Designing a minibinder for an MmcQ/YjbR family DNA-binding protein

The target is an MmcQ/YjbR family DNA-binding protein: MTRQAKHGLSAAQLDALCGHWPGVSRDTKWGVDRVFSVGSKMFAVMPSDGSEGGRLSCKVADQRFLELTDQPGIIPAPYLARAHWISIVEPQRFATAELEAFVLDAYTLVRAKLTKKLQAALGPLPTVKARK

Starting binder: MTAEEFKARFEGMSVRELRRLAKELARNAPDFGIASAEAVDRVPPYMLIDELIDYFADEEEARRAQ

A model of the two together, with the target as the first chain:
């Protein structure tokens, strides 16, 4: 069997995953950071050029923060730890589907804090499972 | 003021102005998401803006709830 390609998540894969989700915008900040937002609030960030080992930072549920940051390859996000963001600094430790689930959870959490009017306008939540 | 209006306001500020505001909040506001004024200069401005949106939206909500 050739290389198992189902670990990690590239910036292109992240774009393909969430770029079409309701209300998502993306922008490149500081030359390299690809920032994904829903409404006016960011939910995920990673370098667009593969630098930093493909680090993925995202919002997580408050009650999950401590357990997640105890895992190898996950730290509290620099500068965003009090907002309960994590940084997955060794993304190759995780299946791509696990990383995609982190991104959907982050989108869902941030979207749930938008106004009810905006949430209603966005429609149903997206899914990450394309098929099996 | 909505999160979108706060974002537009903060995006219109210079990096120097953003850092000055964030440092003041880090020193004086226990609910601000950055607790160290010393660290502010290392924070990318777009992250400062996201933290400022959270702080001022929560403060406005608290004021109205009186």
């Amino acid at each position: 069997m050739t290389r198992q390609a189902k670990h990690g998540l590239s910036a292109a894969q992240l774009d393909a995953l969430c770029g079409h989700w309701p209300g998502v915008s993306r922008d490149t900040k500081w030359g390299v950071d690809r920032v994904f937002s829903v409404g006016s609030k960011m939910f995920a960030v990673m370098p667009s050029d593969g630098s930093e080992g493909g680090r993925l930072s995202c919002k997580v549920a408050d009650q999950r923060f401590l357990e997640l940051t105890d895992q190898p390859g996950i730290i509290p996000a620099p500068y965003l730890a009090r907002a309960h963001w994590i940084s997955i600094v060794e993304p190759q430790r995780f299946a791509t589907a696990e990383l995609e689930a982190f991104v959907l959870d982050a989108y869902t959490l941030v979207r749930a804090k938008l106004t009810k009017k905006l949430q209603a306008a966005l429609g149903p939540l997206p899914t990450v499972k394309a098929r099996k | 003021m909505t999160a979108e209006e706060f974002k537009a306001r903060f995006e219109g500020m210079s990096v120097r102005e953003l850092r000055r505001l964030a440092k003041e909040l880090a020193r004086n506001a226990p609910d601000f998401g950055i607790a160290s004024a010393e660290a502010v200069d290392r924070v990318p401005p777009y992250m400062l803006i996201d933290e400022l949106i959270d702080y001022f939206a929560d403060e406005e909500e608290a004021r109205r709830a009186q």

Nothing here is measured in a laboratory; all structures and effects on binding are computed predictions.

Trial 1. True or false: changing R to L at position 42 weakens the predicted binding of the starting binder, the first baseline.

Prediction: False; binding barely shifts, and the baseline stays. Leucine still rests against target Y79, although the backbone hydrogen bond to that residue disappears, as does binder P44's contact with it. Arginine seems dispensable here.

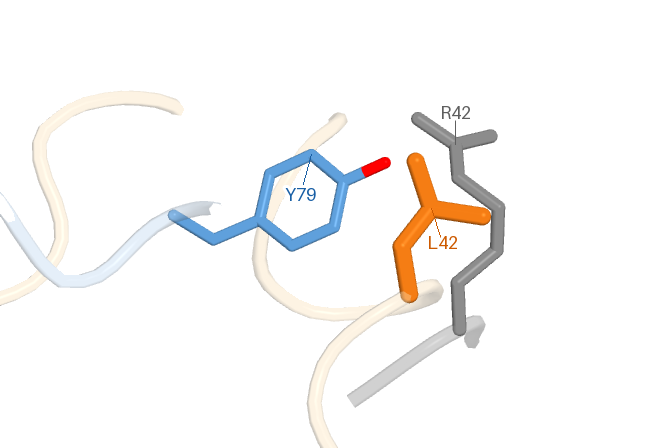
R to L at position 42 beside target Y79, with the old side chain gray, the new one orange and the target blue. These views use one predicted model apiece and draw its polar contacts as dashes; only those that persist from model to model count as bonds in the text.

Trial 2. Does changing F to I at position 32, Y to G at position 46 and E to K at position 51 compromise recognition of the target?

Prediction: Yes, severely, and no reliable bound structure emerges. In the baseline, binder Y46 lies against target K29, W30, V35, M42 and V45 and hydrogen-bonds to D33. Glycine has no side chain to fill that site, a plausible cause, though the other changes may contribute.

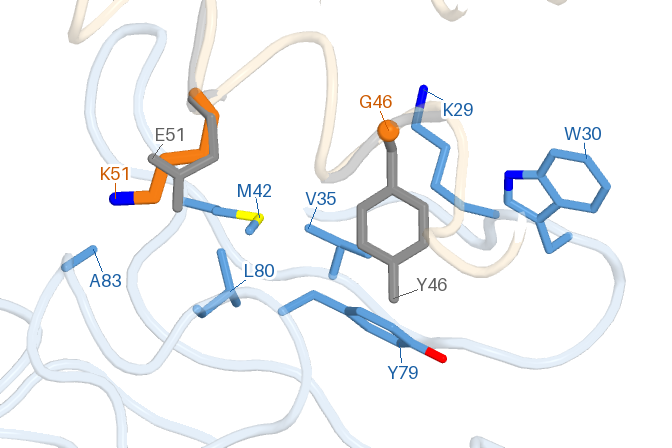
Y to G at position 46 and E to K at position 51, overlaid on the baseline pose near target W30, M42 and L80.

Trial 3. What is your best estimate: does changing G to Y at position 33, V to I at position 43 and P to W at position 45 strengthen, weaken or preserve binding?

Prediction: Weakens it, by this estimate. Binder V43 and P45 originally meet target Y79 and W30, respectively. All three replacements are larger and might crowd the interface, but the variant's placement is too uncertain to tell.

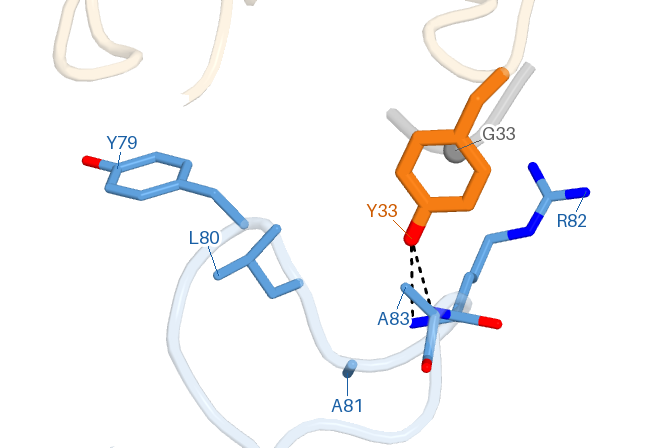
G to Y at position 33, with target Y79 through A83.

Trial 4. Could P to K at position 44 give the binder a tighter hold on the target?

Prediction: Yes, a tighter hold is expected, and this becomes the baseline. The loop residue trades contact with target W30 and Y79 for a salt bridge to D33. Binder G33 also gains a backbone hydrogen bond with target A83, while binder A39 and V43 reach target Y79 and L80, respectively. Both charge pairing and a resettled backbone may help.

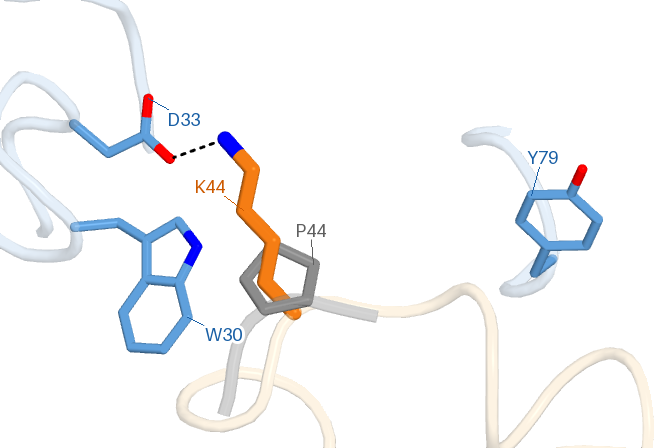
P to K at position 44, with target W30, D33 and Y79.

Trial 5. What is the binding outcome of P to D at position 30, R to H at position 42 and E to Q at position 51?

Prediction: A computed improvement, and all three changes carry forward. Binder D30 keeps the backbone hydrogen bond to target R82, and Q51 stays against target L80. Binder H42 touches target Y79 without arginine's hydrogen bond, and V43 loses target L80. These contacts do not explain the gain.

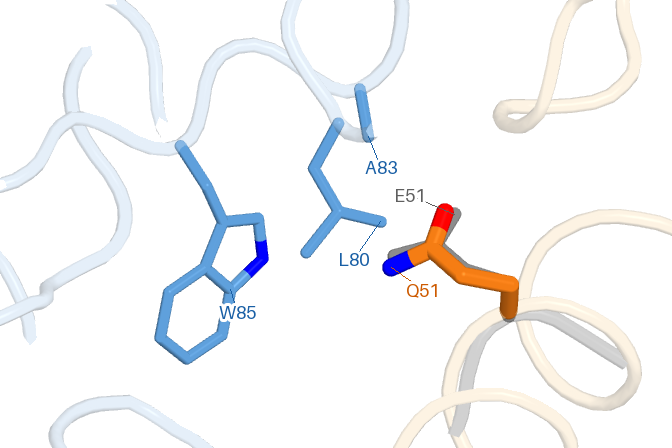
E to Q at position 51, with target L80, A83 and W85.

Trial 6. Relative to the baseline, would I to K at position 34, K to L at position 44 and Y to W at position 46 be expected to raise or lower binding?

Prediction: Lower it greatly, most likely, leaving no dependable pose. Leucine cannot form binder K44's salt bridge to target D33, and tryptophan lacks the hydroxyl of Y46, which hydrogen-bonds to the same aspartate. Losing both links could account for the drop.

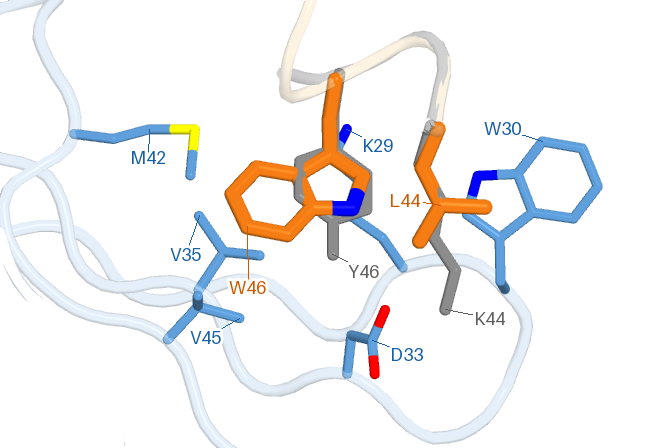
Y to W at position 46 and K to L at position 44, overlaid on the baseline pose near target W30, D33 and M42.

Trial 7. True or false: changing D to P at position 30, A to V at position 35 and I to A at position 53 makes a weaker binder.

Prediction: True; modelled binding is far weaker. Binder V35 gains contacts with target Y79 and R82, and E4 reaches target S40, but P30 only grazes R82. The small A53 loses touch with target K41, and binder D50 loses its salt bridge and hydrogen bond to that lysine. The losses around K41 may outweigh the gains.

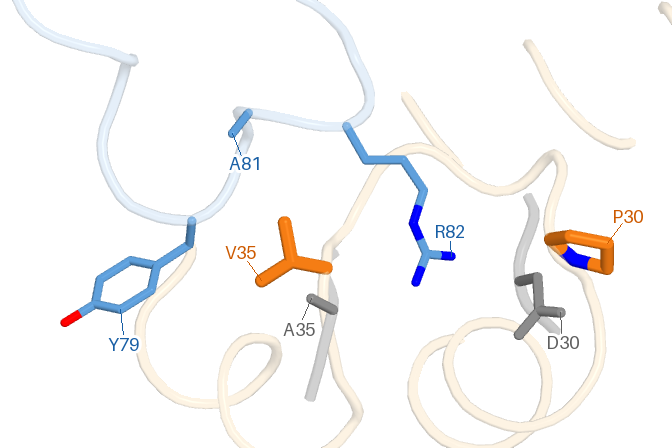
A to V at position 35 and D to P at position 30, with target Y79, A81 and R82.

Trial 8. Does changing A to L at position 35, V to L at position 43 and M to A at position 47 compromise recognition?

Prediction: Yes, predicted recognition suffers. The leucines add contact with target R82 and L80, but alanine scarcely reaches the hydrophobic patch of target M42, L80 and W85 that methionine covers. Binder F32 and Y46 lose their links to target R82 and K29, respectively, and binder E11 nears the like-charged target D27. Any of these could cost binding.

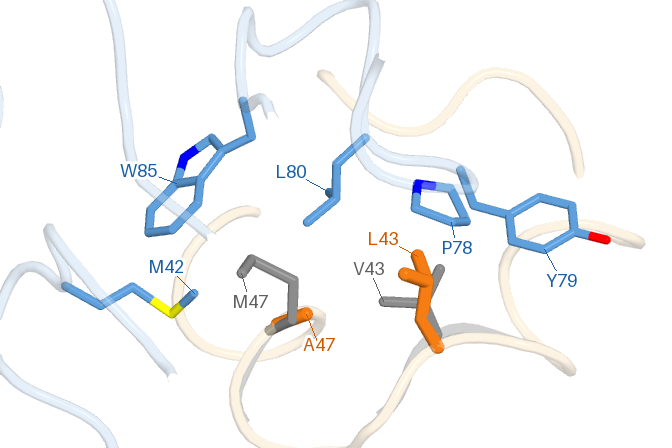
M to A at position 47 and V to L at position 43, with target M42, Y79, L80 and W85.

Trial 9. By your best estimate, does changing F to E at position 32, P to I at position 45 and D to V at position 54 strengthen, weaken or preserve binding?

Prediction: Weakens it sharply, by this estimate, and the binder cannot be placed with confidence. Valine cannot replace binder D54's salt bridge to target K41. The other changes may disturb contacts with target R82 and W30, so the cause remains open.

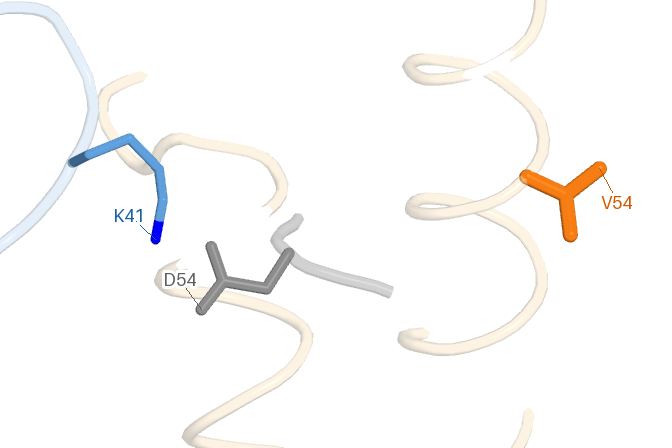
D to V at position 54, overlaid on the baseline pose beside target K41.

Trial 10. Could I to Y at position 53 tighten the binder's hold?

Prediction: No, the modelled hold is looser. Tyrosine touches target S40 and K41 and hydrogen-bonds to the G39 backbone, while binder K7 gains a hydrogen bond to S40. Yet binder D50 loses its salt bridge and hydrogen bond to target K41, suggesting that the ring disrupts a more valuable interaction than it adds.

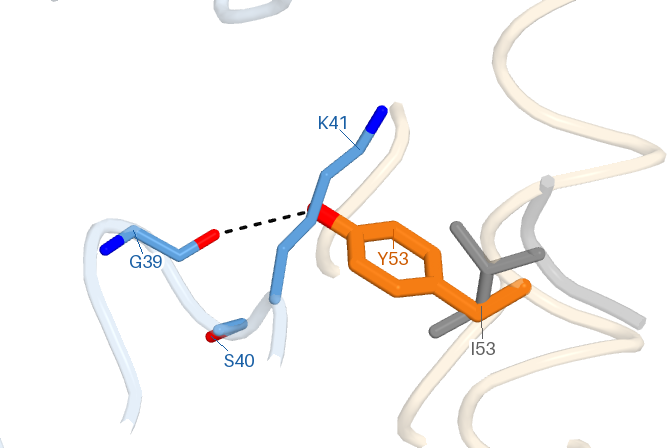
I to Y at position 53, with target G39, S40 and K41.

Trial 11. What happens to binding with A to N at position 3?

Prediction: An expected improvement, giving a new baseline. In the binder's first helix, alanine only brushes target S40, whereas asparagine reaches target K41. That contact apparently outweighs the loss of the one between binder K7 and target S40.

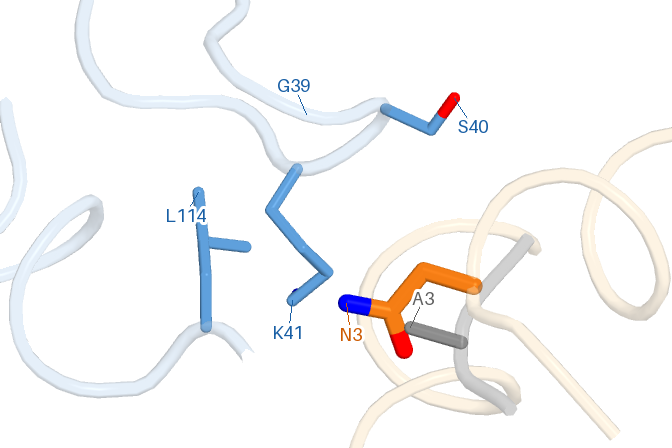
A to N at position 3, with target G39, S40, K41 and L114.

Trial 12. Against this baseline, would N to Y at position 3 be expected to raise or lower binding?

Prediction: Lower it, most likely, so N3 stays. Tyrosine keeps contact with target K41, adds L114 and hydrogen-bonds to the K113 backbone. The contacts leave the decline unexplained; a moderately sized polar residue may simply fit better.

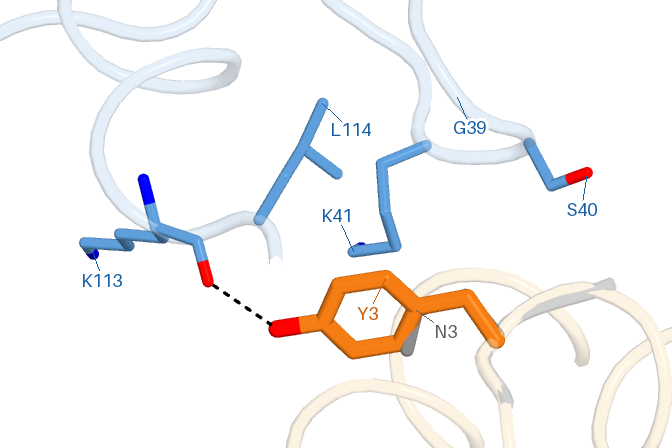
N to Y at position 3, with target K41, K113 and L114.

Trial 13. True or false: A to D at position 39 makes a weaker binder.

Prediction: False; computed binding hardly moves, and the change is not kept. Both residues lean on target Y79 from the binder's third helix, and the added charge finds no evident partner.

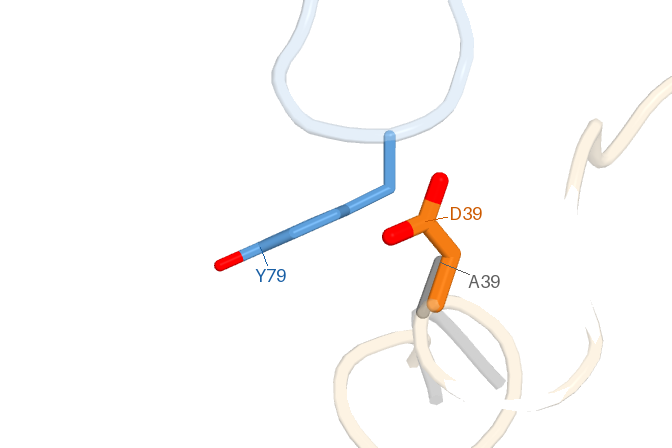
A to D at position 39, with target Y79.

Trial 14. Is recognition compromised by D to F at position 30, I to V at position 34 and I to H at position 53?

Prediction: Yes, it is expected to fall steeply. Binder F30 retains the backbone hydrogen bond to target R82, V34 remains peripheral, and H53 still meets target K41. Binder N3 loses its contact with K41, which hints at a disturbance there but hardly explains so large a drop.

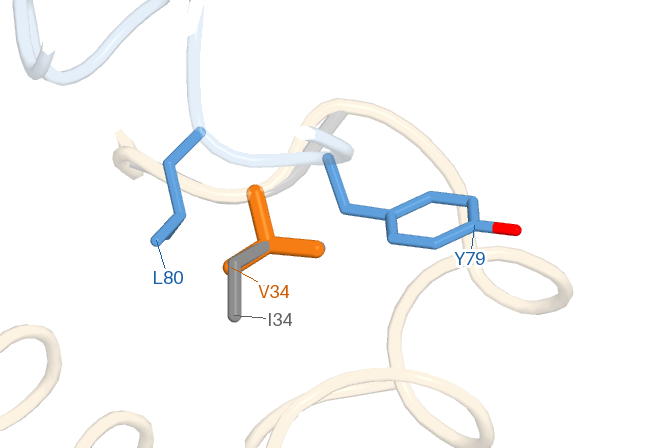
I to V at position 34, with target Y79 and L80.

Trial 15. Would you estimate that G to A at position 12 strengthens, weakens or preserves binding?

Prediction: Preserves it, by this estimate, and the baseline stands. Neither residue makes lasting contact with the target from this spot in the first helix, so the extra methyl group probably has little to act on.

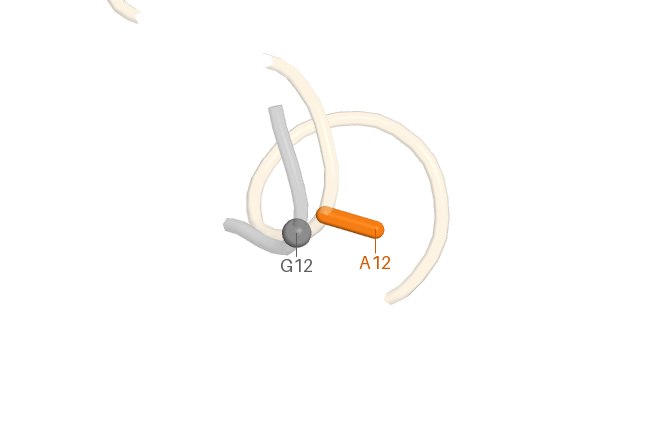
G to A at position 12, with no target residue near enough to draw.

Trial 16. Could S to T at position 36 give a tighter hold?

Prediction: No, the modelled hold stays similar, and serine remains. This loop position has no stable target partner before or after, which may be why the conservative change goes unnoticed.

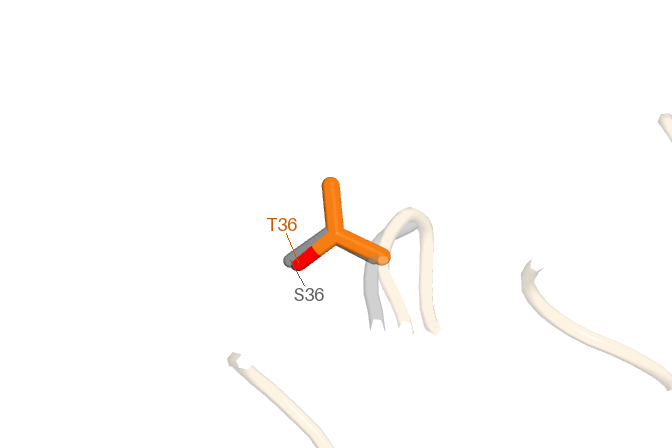
S to T at position 36, with no target residue within drawing range.

Trial 17. What is the binding outcome of A to S at position 29, D to K at position 31 and A to D at position 39?

Prediction: A computed improvement, and all three enter the baseline. Binder S29 and K31 only skim target R82, D39 stays against target Y79, and D30 loses its hydrogen bond to R82. Since D39 alone is neutral in trial 13, the loop changes or the combination probably matter, but the contacts do not show how.

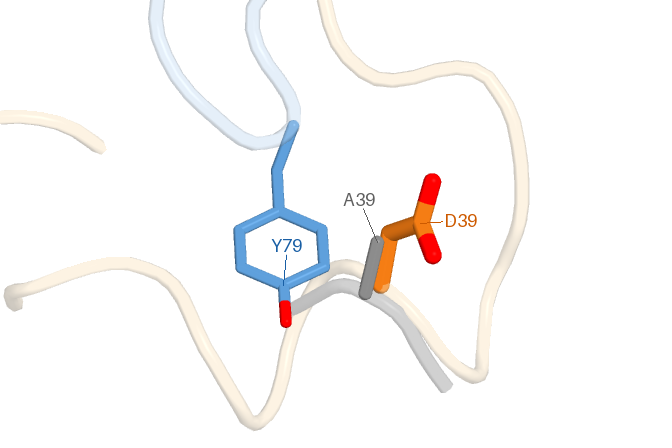
A to D at position 39, beside target Y79.

Trial 18. Relative to the baseline, would Y to W at position 46 be expected to raise or lower binding?

Prediction: Lower it greatly, most likely, so tyrosine stays. Tryptophan touches target W30, D33, M42 and V45 but loses K29, V35 and the hydrogen bond to D33. This lone change suggests that the site needs tyrosine's shape and hydroxyl, beyond aromatic bulk.

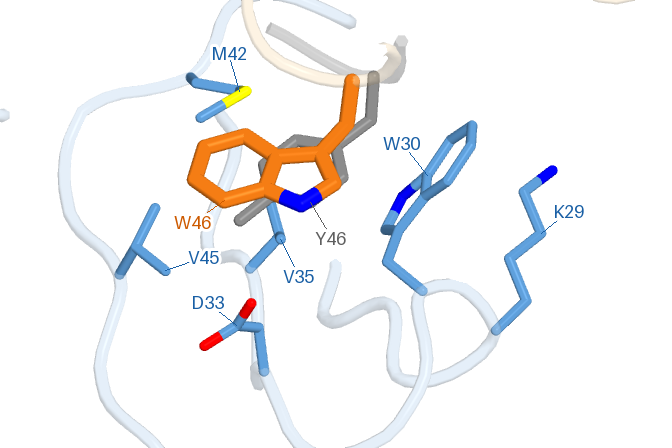
Y to W at position 46, with target K29, W30, D33, V35, M42 and V45.

The best design comes from trial 17 and also carries the changes from trials 4, 5 and 11. It has a confidently modelled interface and is predicted to bind far better than the starting binder.

Final binder: MTNEEFKARFEGMSVRELRRLAKELARNSDKFGIASAEDVDHVKPYMLIDQLIDYFADEEEARRAQ

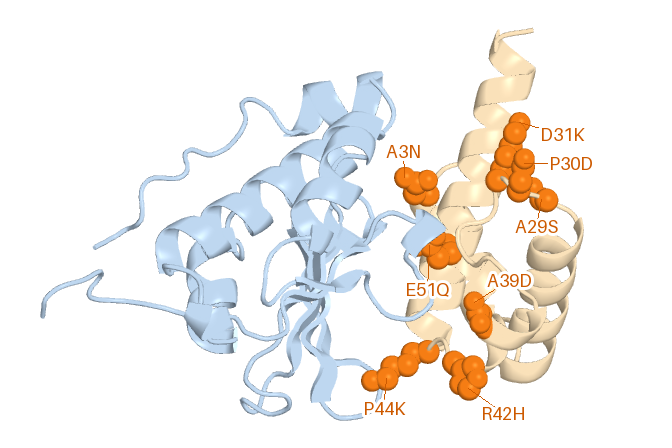
The final complex, with the target pale blue, the binder pale orange and side chains that differ from the start as orange spheres.

The predictions favor an interface built on the binder's fourth helix and the loop before it. Tyrosine at position 46 fits among target K29, W30, V35 and M42 and hydrogen-bonds to D33, which also pairs with lysine at binder position 44. Methionine at position 47 covers target M42, L80 and W85, and proline at position 45 meets W30, though these two are only changed in combination with others.

Around target K41, the favored binder offers acidic residues at positions 50 and 54, isoleucine at position 53 and asparagine at position 3. Binder positions 39, 42 and 43 lie against target Y79, with the first two tolerating quite different side chains, and binder F32 keeps a backbone hydrogen bond with target R82.

The predictions argue against replacing binder Y46, removing the charged partners of target D33 and K41, or placing tyrosine at position 3 or 53. Extra contacts alone do not ensure better predicted binding, especially when they come at the cost of an existing salt bridge.